Scientist: The target is a thioredoxin family protein from Cellvibrionaceae, or possibly one domain of it, and the starting design is a 78-residue minibinder.

Target: MTTETSSPSEKQQDELPLETNSWLSGLRSWLVFGVIATALYFGNVELQTYLGKQAMQKVGFAELTLEQALQIAGEQNKLVLADMSAIWCPSCRKLDREVLSQPIVNKAIKRDYVFVRIEYESAAGKAFQEQYAVSVFPTLLVLNPDGEKIRNIGLTFDKDEFIRRLSL

Starting binder: DHEIEFQKKLLEINKKLADIYDEEMMKIMEEIEEEEKKGEKGKKKVEKLREKSIFYQQVSQLLQMQILLIEFRLAASP

What is the site like?

Colleague: The target offers loops bearing Trp88, Val136, Phe137, Leu155 and Phe157, alongside helical residues including Pro90, Ser91 and Lys94. The binder meets them with its first and second helices. Every structure and outcome we discuss is computed, not measured.

Scientist: Would D19P+S53G+Q64V in the binder disrupt binding?

Colleague: Yes, severely, by prediction. Binder Asp19 forms a salt bridge with target Lys94, Ser53 grazes Val136, and Gln64 rests on Pro90. The variant has no reliable placement on the target. Proline and glycine both destabilize helices, a plausible cause, though these mutations aren't tested separately.

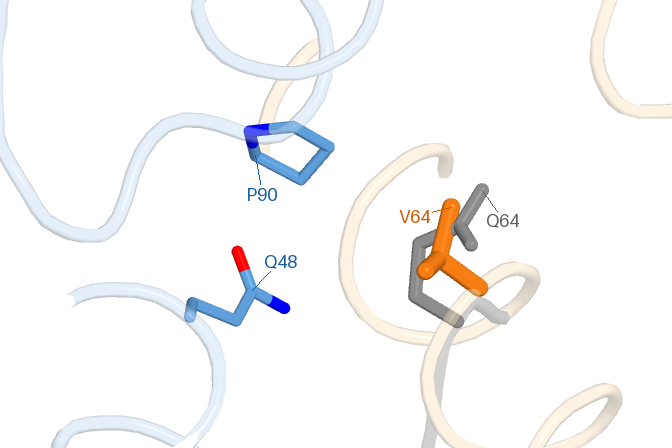
Q64V overlaid on the earlier pose near target Gln48 and Pro90, with the old side chain gray, the new one orange and target residues blue. The close-ups each come from a single predicted structure, whose polar contacts are dashed; some don't hold up in repeat predictions, and the text doesn't count them.

Scientist: Is M25F+M26R predicted to bind less well than the starting design?

Colleague: Yes, much weaker binding is predicted. In the binder's first helix, Met26 lies against target Leu155, Thr156 and Phe157, while Met25 brushes Ser91, Phe137 and Leu155. No convincing complex emerges. Arginine's charge may suit that oily patch poorly, or phenylalanine may crowd it.

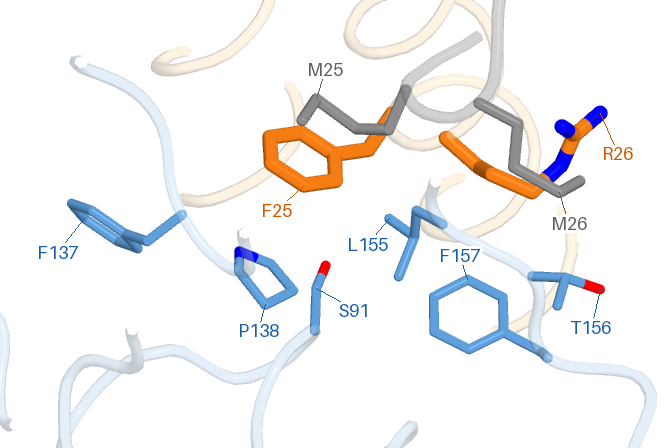
M25F and M26R beside target Phe137, Leu155 and Phe157.

Scientist: Is D19E something I'd regret ordering, binding-wise?

Colleague: Not really; predicted binding is about unchanged. Glutamate keeps the charge, but the longer side chain makes no consistent target contact. Asp19's salt bridge to target Lys94 therefore seems dispensable. The starting design remains the current lead.

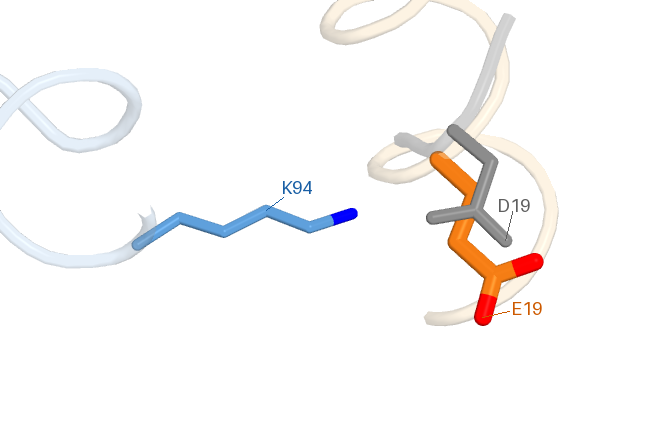
D19E near target Lys94.

Scientist: Claim: I32P+Q57N is a better binder than the current lead. Agree or disagree?

Colleague: Disagree; it is predicted to bind far worse. Binder Ile32 covers target Val136. Gln57, in the second helix, sits against Trp88 and Phe137 and hydrogen-bonds to Ser91 and the Phe137 backbone. The variant's placement is uncertain. Proline could distort the first helix, and asparagine has less reach than glutamine.

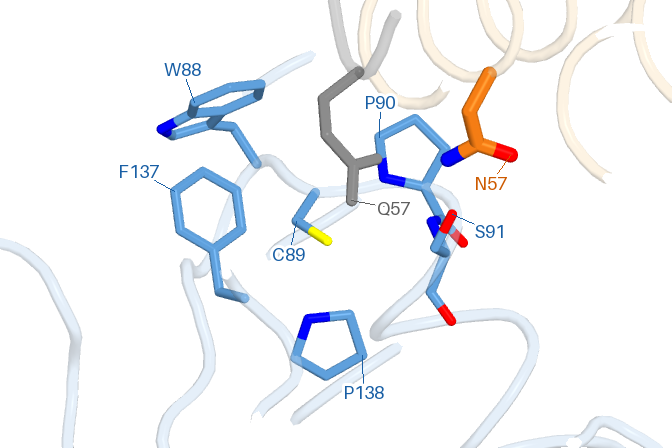
Q57N overlaid on the earlier pose among target Trp88, Ser91 and Phe137.

Scientist: Does D22Q+I32Y favour binding or disfavour it?

Colleague: Neither, the predictions suggest. Binder Gln22 keeps Asp22's hydrogen bond to target Ser91 but gives up the Phe157 contact and the Lys94 salt bridge, and Asp19's bridge goes too. Tyr32 still covers Val136, adding hydrogen bonds to Ser135. Gains and losses may cancel, and neither mutation is kept.

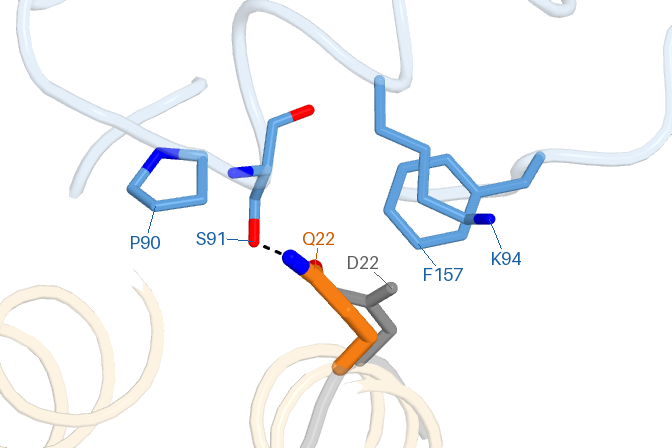
D22Q beside target Ser91, Lys94 and Phe157.

Scientist: What happens to binding when the binder carries M29H?

Colleague: Predicted binding improves. Like methionine, His29 in the first helix nestles against target Val136 and Leu155, but it also hydrogen-bonds to the Pro138 backbone. A ring that can both pack and satisfy a backbone polar group probably explains the gain, even though binder Arg50 loses touch with Val136. This becomes the current lead.

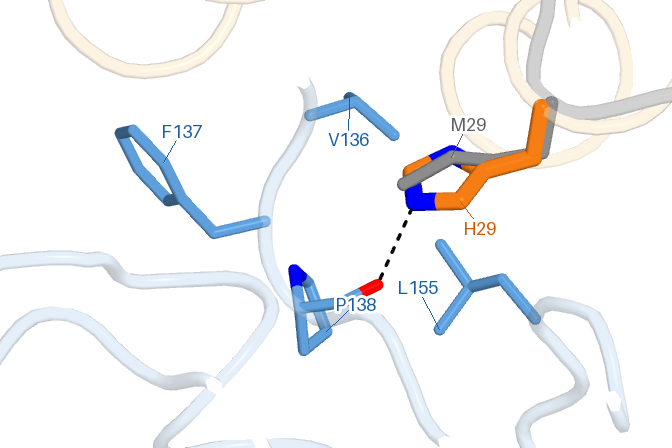
M29H among target Val136, Pro138 and Leu155.

Scientist: Would H29A+I54T disrupt binding?

Colleague: Yes, the predicted loss is large, with no dependable pose. Alanine is too small to reproduce His29's packing and cannot make its hydrogen bond. Threonine also shrinks the side chain at binder position 54, where isoleucine leans on target Phe137. Either could matter.

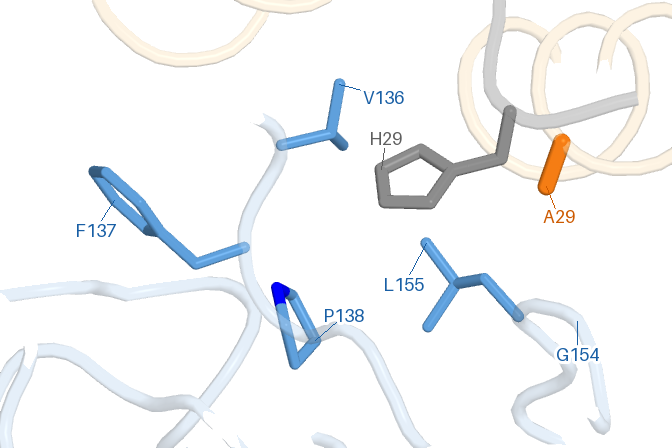
H29A near target Val136, Pro138 and Leu155.

Scientist: Would E36Y+Q57K+L68F be expected to bind less well than the current lead?

Colleague: Yes, far weaker binding is expected, and the binder shifts. Its Lys57 pairs with target Glu121, abandoning glutamine's hydrogen bonds to Ser91 and Phe137. Where Glu36 only skims Ala133, Tyr36 spreads over Gln129, Ala133 and Val134, and Phe68 retains leucine's contact with Leu47. Both salt bridges to Lys94 disappear. The new contacts apparently don't make up for the old arrangement.

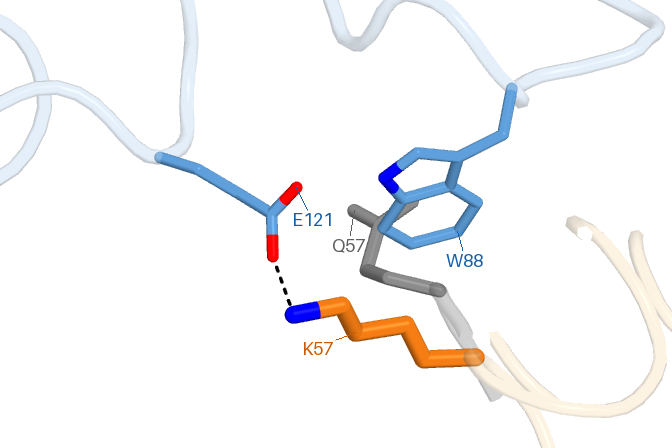
Q57K with target Trp88 and Glu121, the old binder overlaid on the new pose.

Scientist: Is R50S+Q57Y something I'd regret ordering?

Colleague: Probably; computed binding gets much worse. Binder Ser50 replaces arginine's packing on target Ser135 with a hydrogen bond to its backbone. Tyr57 touches Cys89 and keeps the Phe137 backbone bond, but loses Ser91, Trp88 and Pro90. The ring may fit poorly there, though the change at 50 could share the blame.

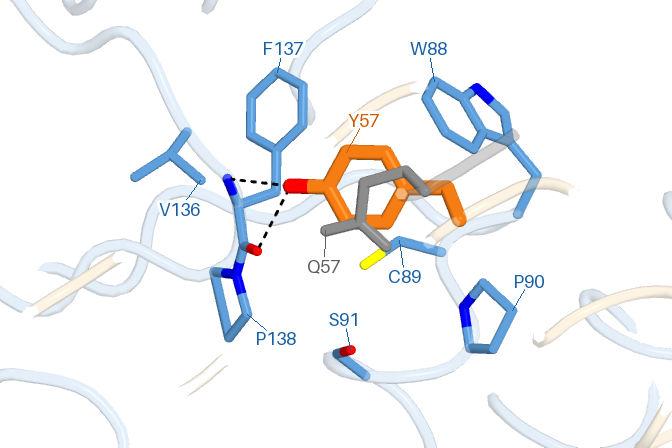
Q57Y among target Cys89, Ser91 and Phe137.

Scientist: Claim: H29M+Q57M+Q61M is a better binder than the current lead. Agree or disagree?

Colleague: Disagree; it is expected to bind far worse. The methionines pack widely, with binder Met61 extending from target Pro90 to Val45, Gln48 and Trp88. But Met29 forfeits the hydrogen bond to Pro138, and Met57 those to Ser91 and Phe137. Extra greasy contact seems a poor substitute for those polar partners.

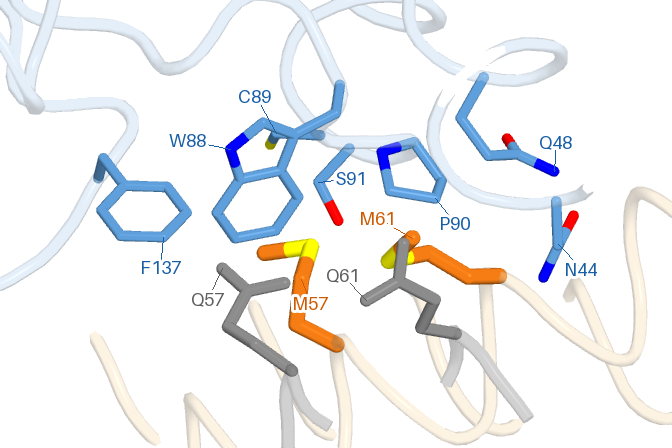
Q57M and Q61M near target Gln48, Trp88, Pro90 and Phe137.

Scientist: Does D19T+D22F favour binding or disfavour it?

Colleague: It strongly disfavours it in the predictions, which find no settled pose. Both binder aspartates pair with target Lys94, and neither replacement can. Since D22Q+I32Y loses those bridges without apparent harm, I suspect bulky phenylalanine or threonine's poor helix preference more than the missing charge.

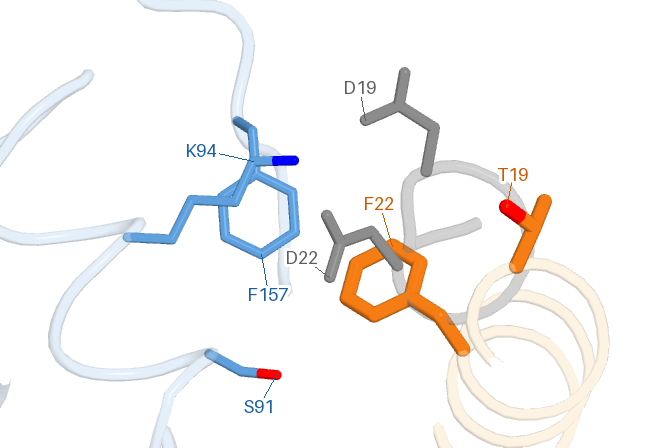
D19T and D22F near target Ser91, Lys94 and Phe157.

Scientist: What happens to binding with H29L+R50D?

Colleague: It is predicted to deteriorate sharply, leaving no credible complex. Binder Leu29 cannot hydrogen-bond to target Pro138, and Asp50 puts a short, negative side chain where arginine lies along Ser135. The starting design manages with nonpolar Met29, so that lost bond is unlikely to be the whole explanation.

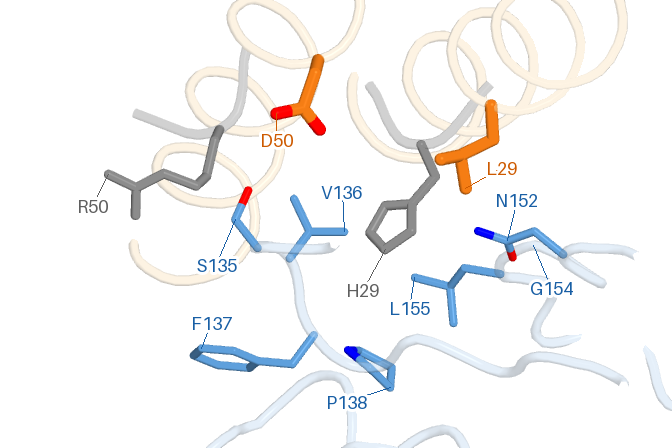
H29L and R50D near target Ser135, Val136, Pro138 and Leu155.

Scientist: Would Q57N by itself disrupt binding?

Colleague: No, modelled binding looks undisturbed. Binder Asn57 keeps only its contact with target Trp88, while Gln61 picks up hydrogen bonds to Asn44 and Gln48, perhaps compensating. So Gln57's hydrogen bonds aren't indispensable, and proline looks the likelier culprit in I32P+Q57N. The current lead keeps its glutamine.

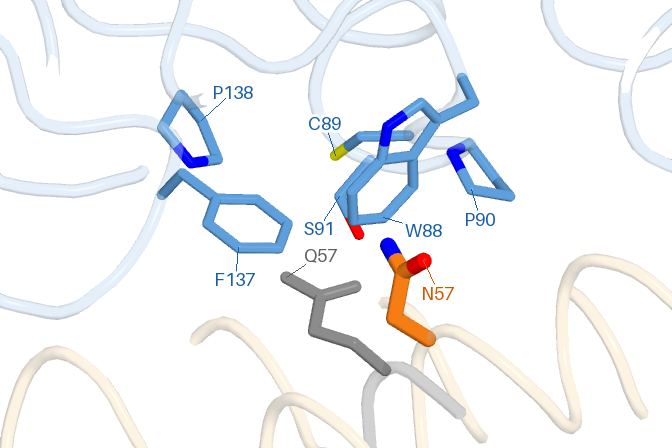
Q57N beside target Trp88, Ser91 and Phe137.

Scientist: Is I54H+L68V predicted to bind less well than the current lead?

Colleague: No; better binding is predicted. In the binder's second helix, His54 touches target Phe137 more lightly than isoleucine does, and Val68 still meets Leu47. Those contacts don't explain the gain. Elsewhere, binder Arg50 regains Val136 and Gln61 hydrogen-bonds to Asn44 and Gln48, so the helix may seat better. Both mutations join M29H in the current lead.

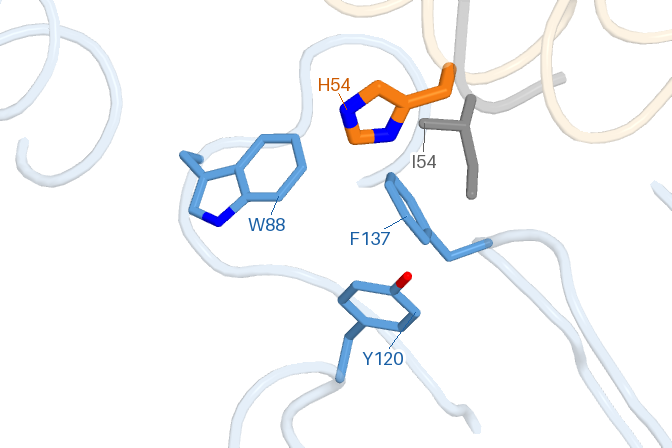
I54H near target Trp88, Tyr120 and Phe137.

Scientist: Is V46I+Q57H something I'd regret ordering?

Colleague: Probably; predicted binding gets worse. Binder Val46 only grazes target Ser135, and Ile46 makes no lasting contact. His57 holds on to Phe137, backbone bond included, but drops the hydrogen bonds to Ser91. That may contribute, although Asn57 sheds them without evident cost.

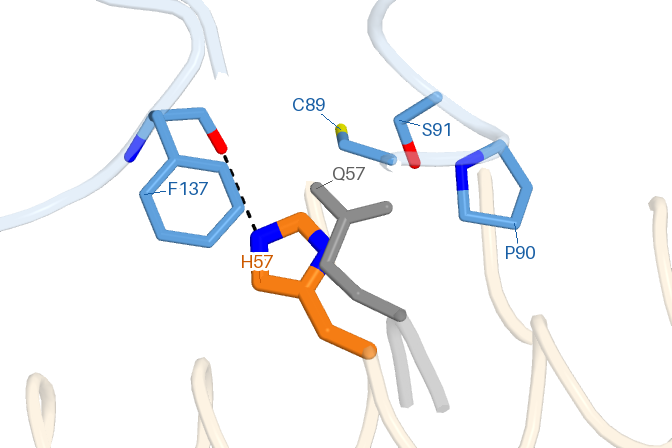
Q57H beside target Ser91 and Phe137.

Scientist: Claim: D22N+M26V+Q64D is a better binder than the current lead. Agree or disagree?

Colleague: Agree, it is predicted to bind better. Binder Asn22 trades the Lys94 salt bridge for a hydrogen bond to target Ser91, still touching Lys94 and Phe157. Val26 releases Thr156 but stays on Leu155 and Phe157. Asp64 forms a salt bridge with Arg93, which glutamine hardly reaches, and Val68 gains Leu51. The new charge pair is an appealing explanation, but no variant isolates it. All three mutations are carried forward.

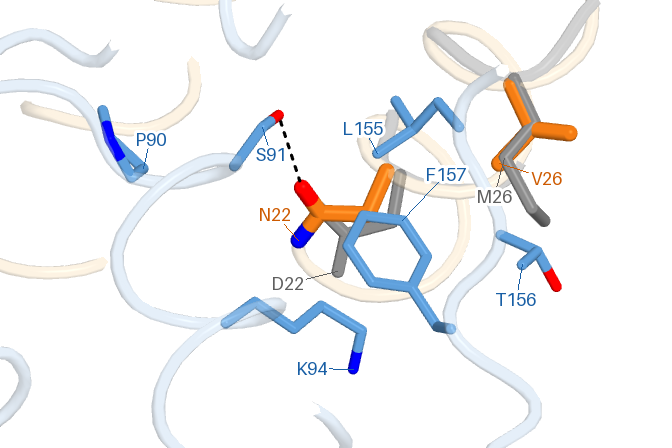
D22N and M26V near target Ser91, Lys94, Leu155 and Phe157.

Scientist: Does N22A+V26F+Q61M favour binding or disfavour it?

Colleague: It heavily disfavours predicted binding, and no pose is trustworthy. Binder Ala22 cannot hydrogen-bond to target Ser91, and Phe26 may overfill the space by Leu155 and Phe157. Met61 removes the amide of a glutamine that hydrogen-bonds to Asn44 and the Trp88 backbone. Their separate effects are unknown.

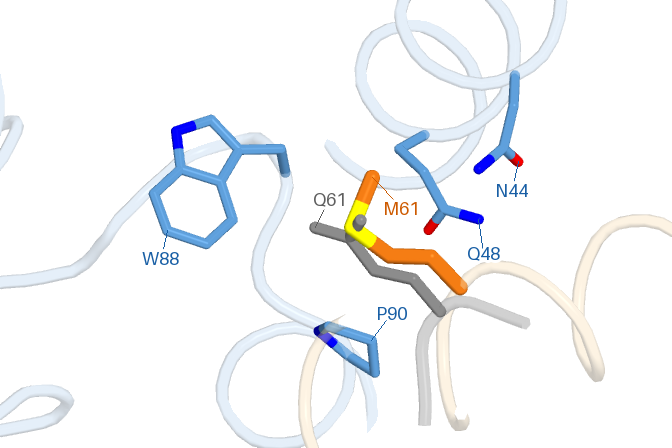
Q61M near target Asn44, Gln48, Trp88 and Pro90.

Scientist: Which design comes out best overall?

Colleague: The one carrying D22N+M26V+M29H+I54H+Q64D+L68V. It is predicted to bind far better than the starting design, with a confidently modelled interface.

Final binder: DHEIEFQKKLLEINKKLADIYNEEMVKIHEEIEEEEKKGEKGKKKVEKLREKSHFYQQVSQLLDMQIVLIEFRLAASP

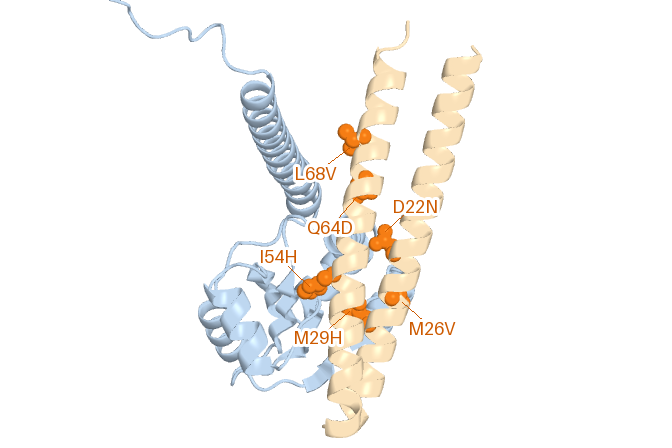
The final complex, with the target pale blue, the binder pale orange and side chains that differ from the start as orange spheres.

Scientist: So what does this target want from a binder?

Colleague: The predictions favour moderate-sized packing residues interspersed with hydrogen-bonding ones. On the binder's first helix, histidine at 29 has the clearest support, covering target Val136 and Leu155 while bonding to the Pro138 backbone. Position 26 suits valine or methionine against Leu155 and Phe157, and 22 suits a polar side chain that reaches Ser91. Salt bridges to Lys94 appear optional.

On the second helix, they favour an amide at 57, near target Ser91 and Phe137, and glutamine at 61, by Asn44 and Trp88. The best design also has Arg50 along Ser135 and Val136, His54 on Phe137, Asp64 facing Arg93, and Val68 on Leu47 and Leu51.

Avoid proline within the helices, arginine or phenylalanine at 26, phenylalanine at 22, and trading the polar residues at 29, 57 and 61 for nonpolar ones. These cautions come mostly from combined mutations, so each is an inference.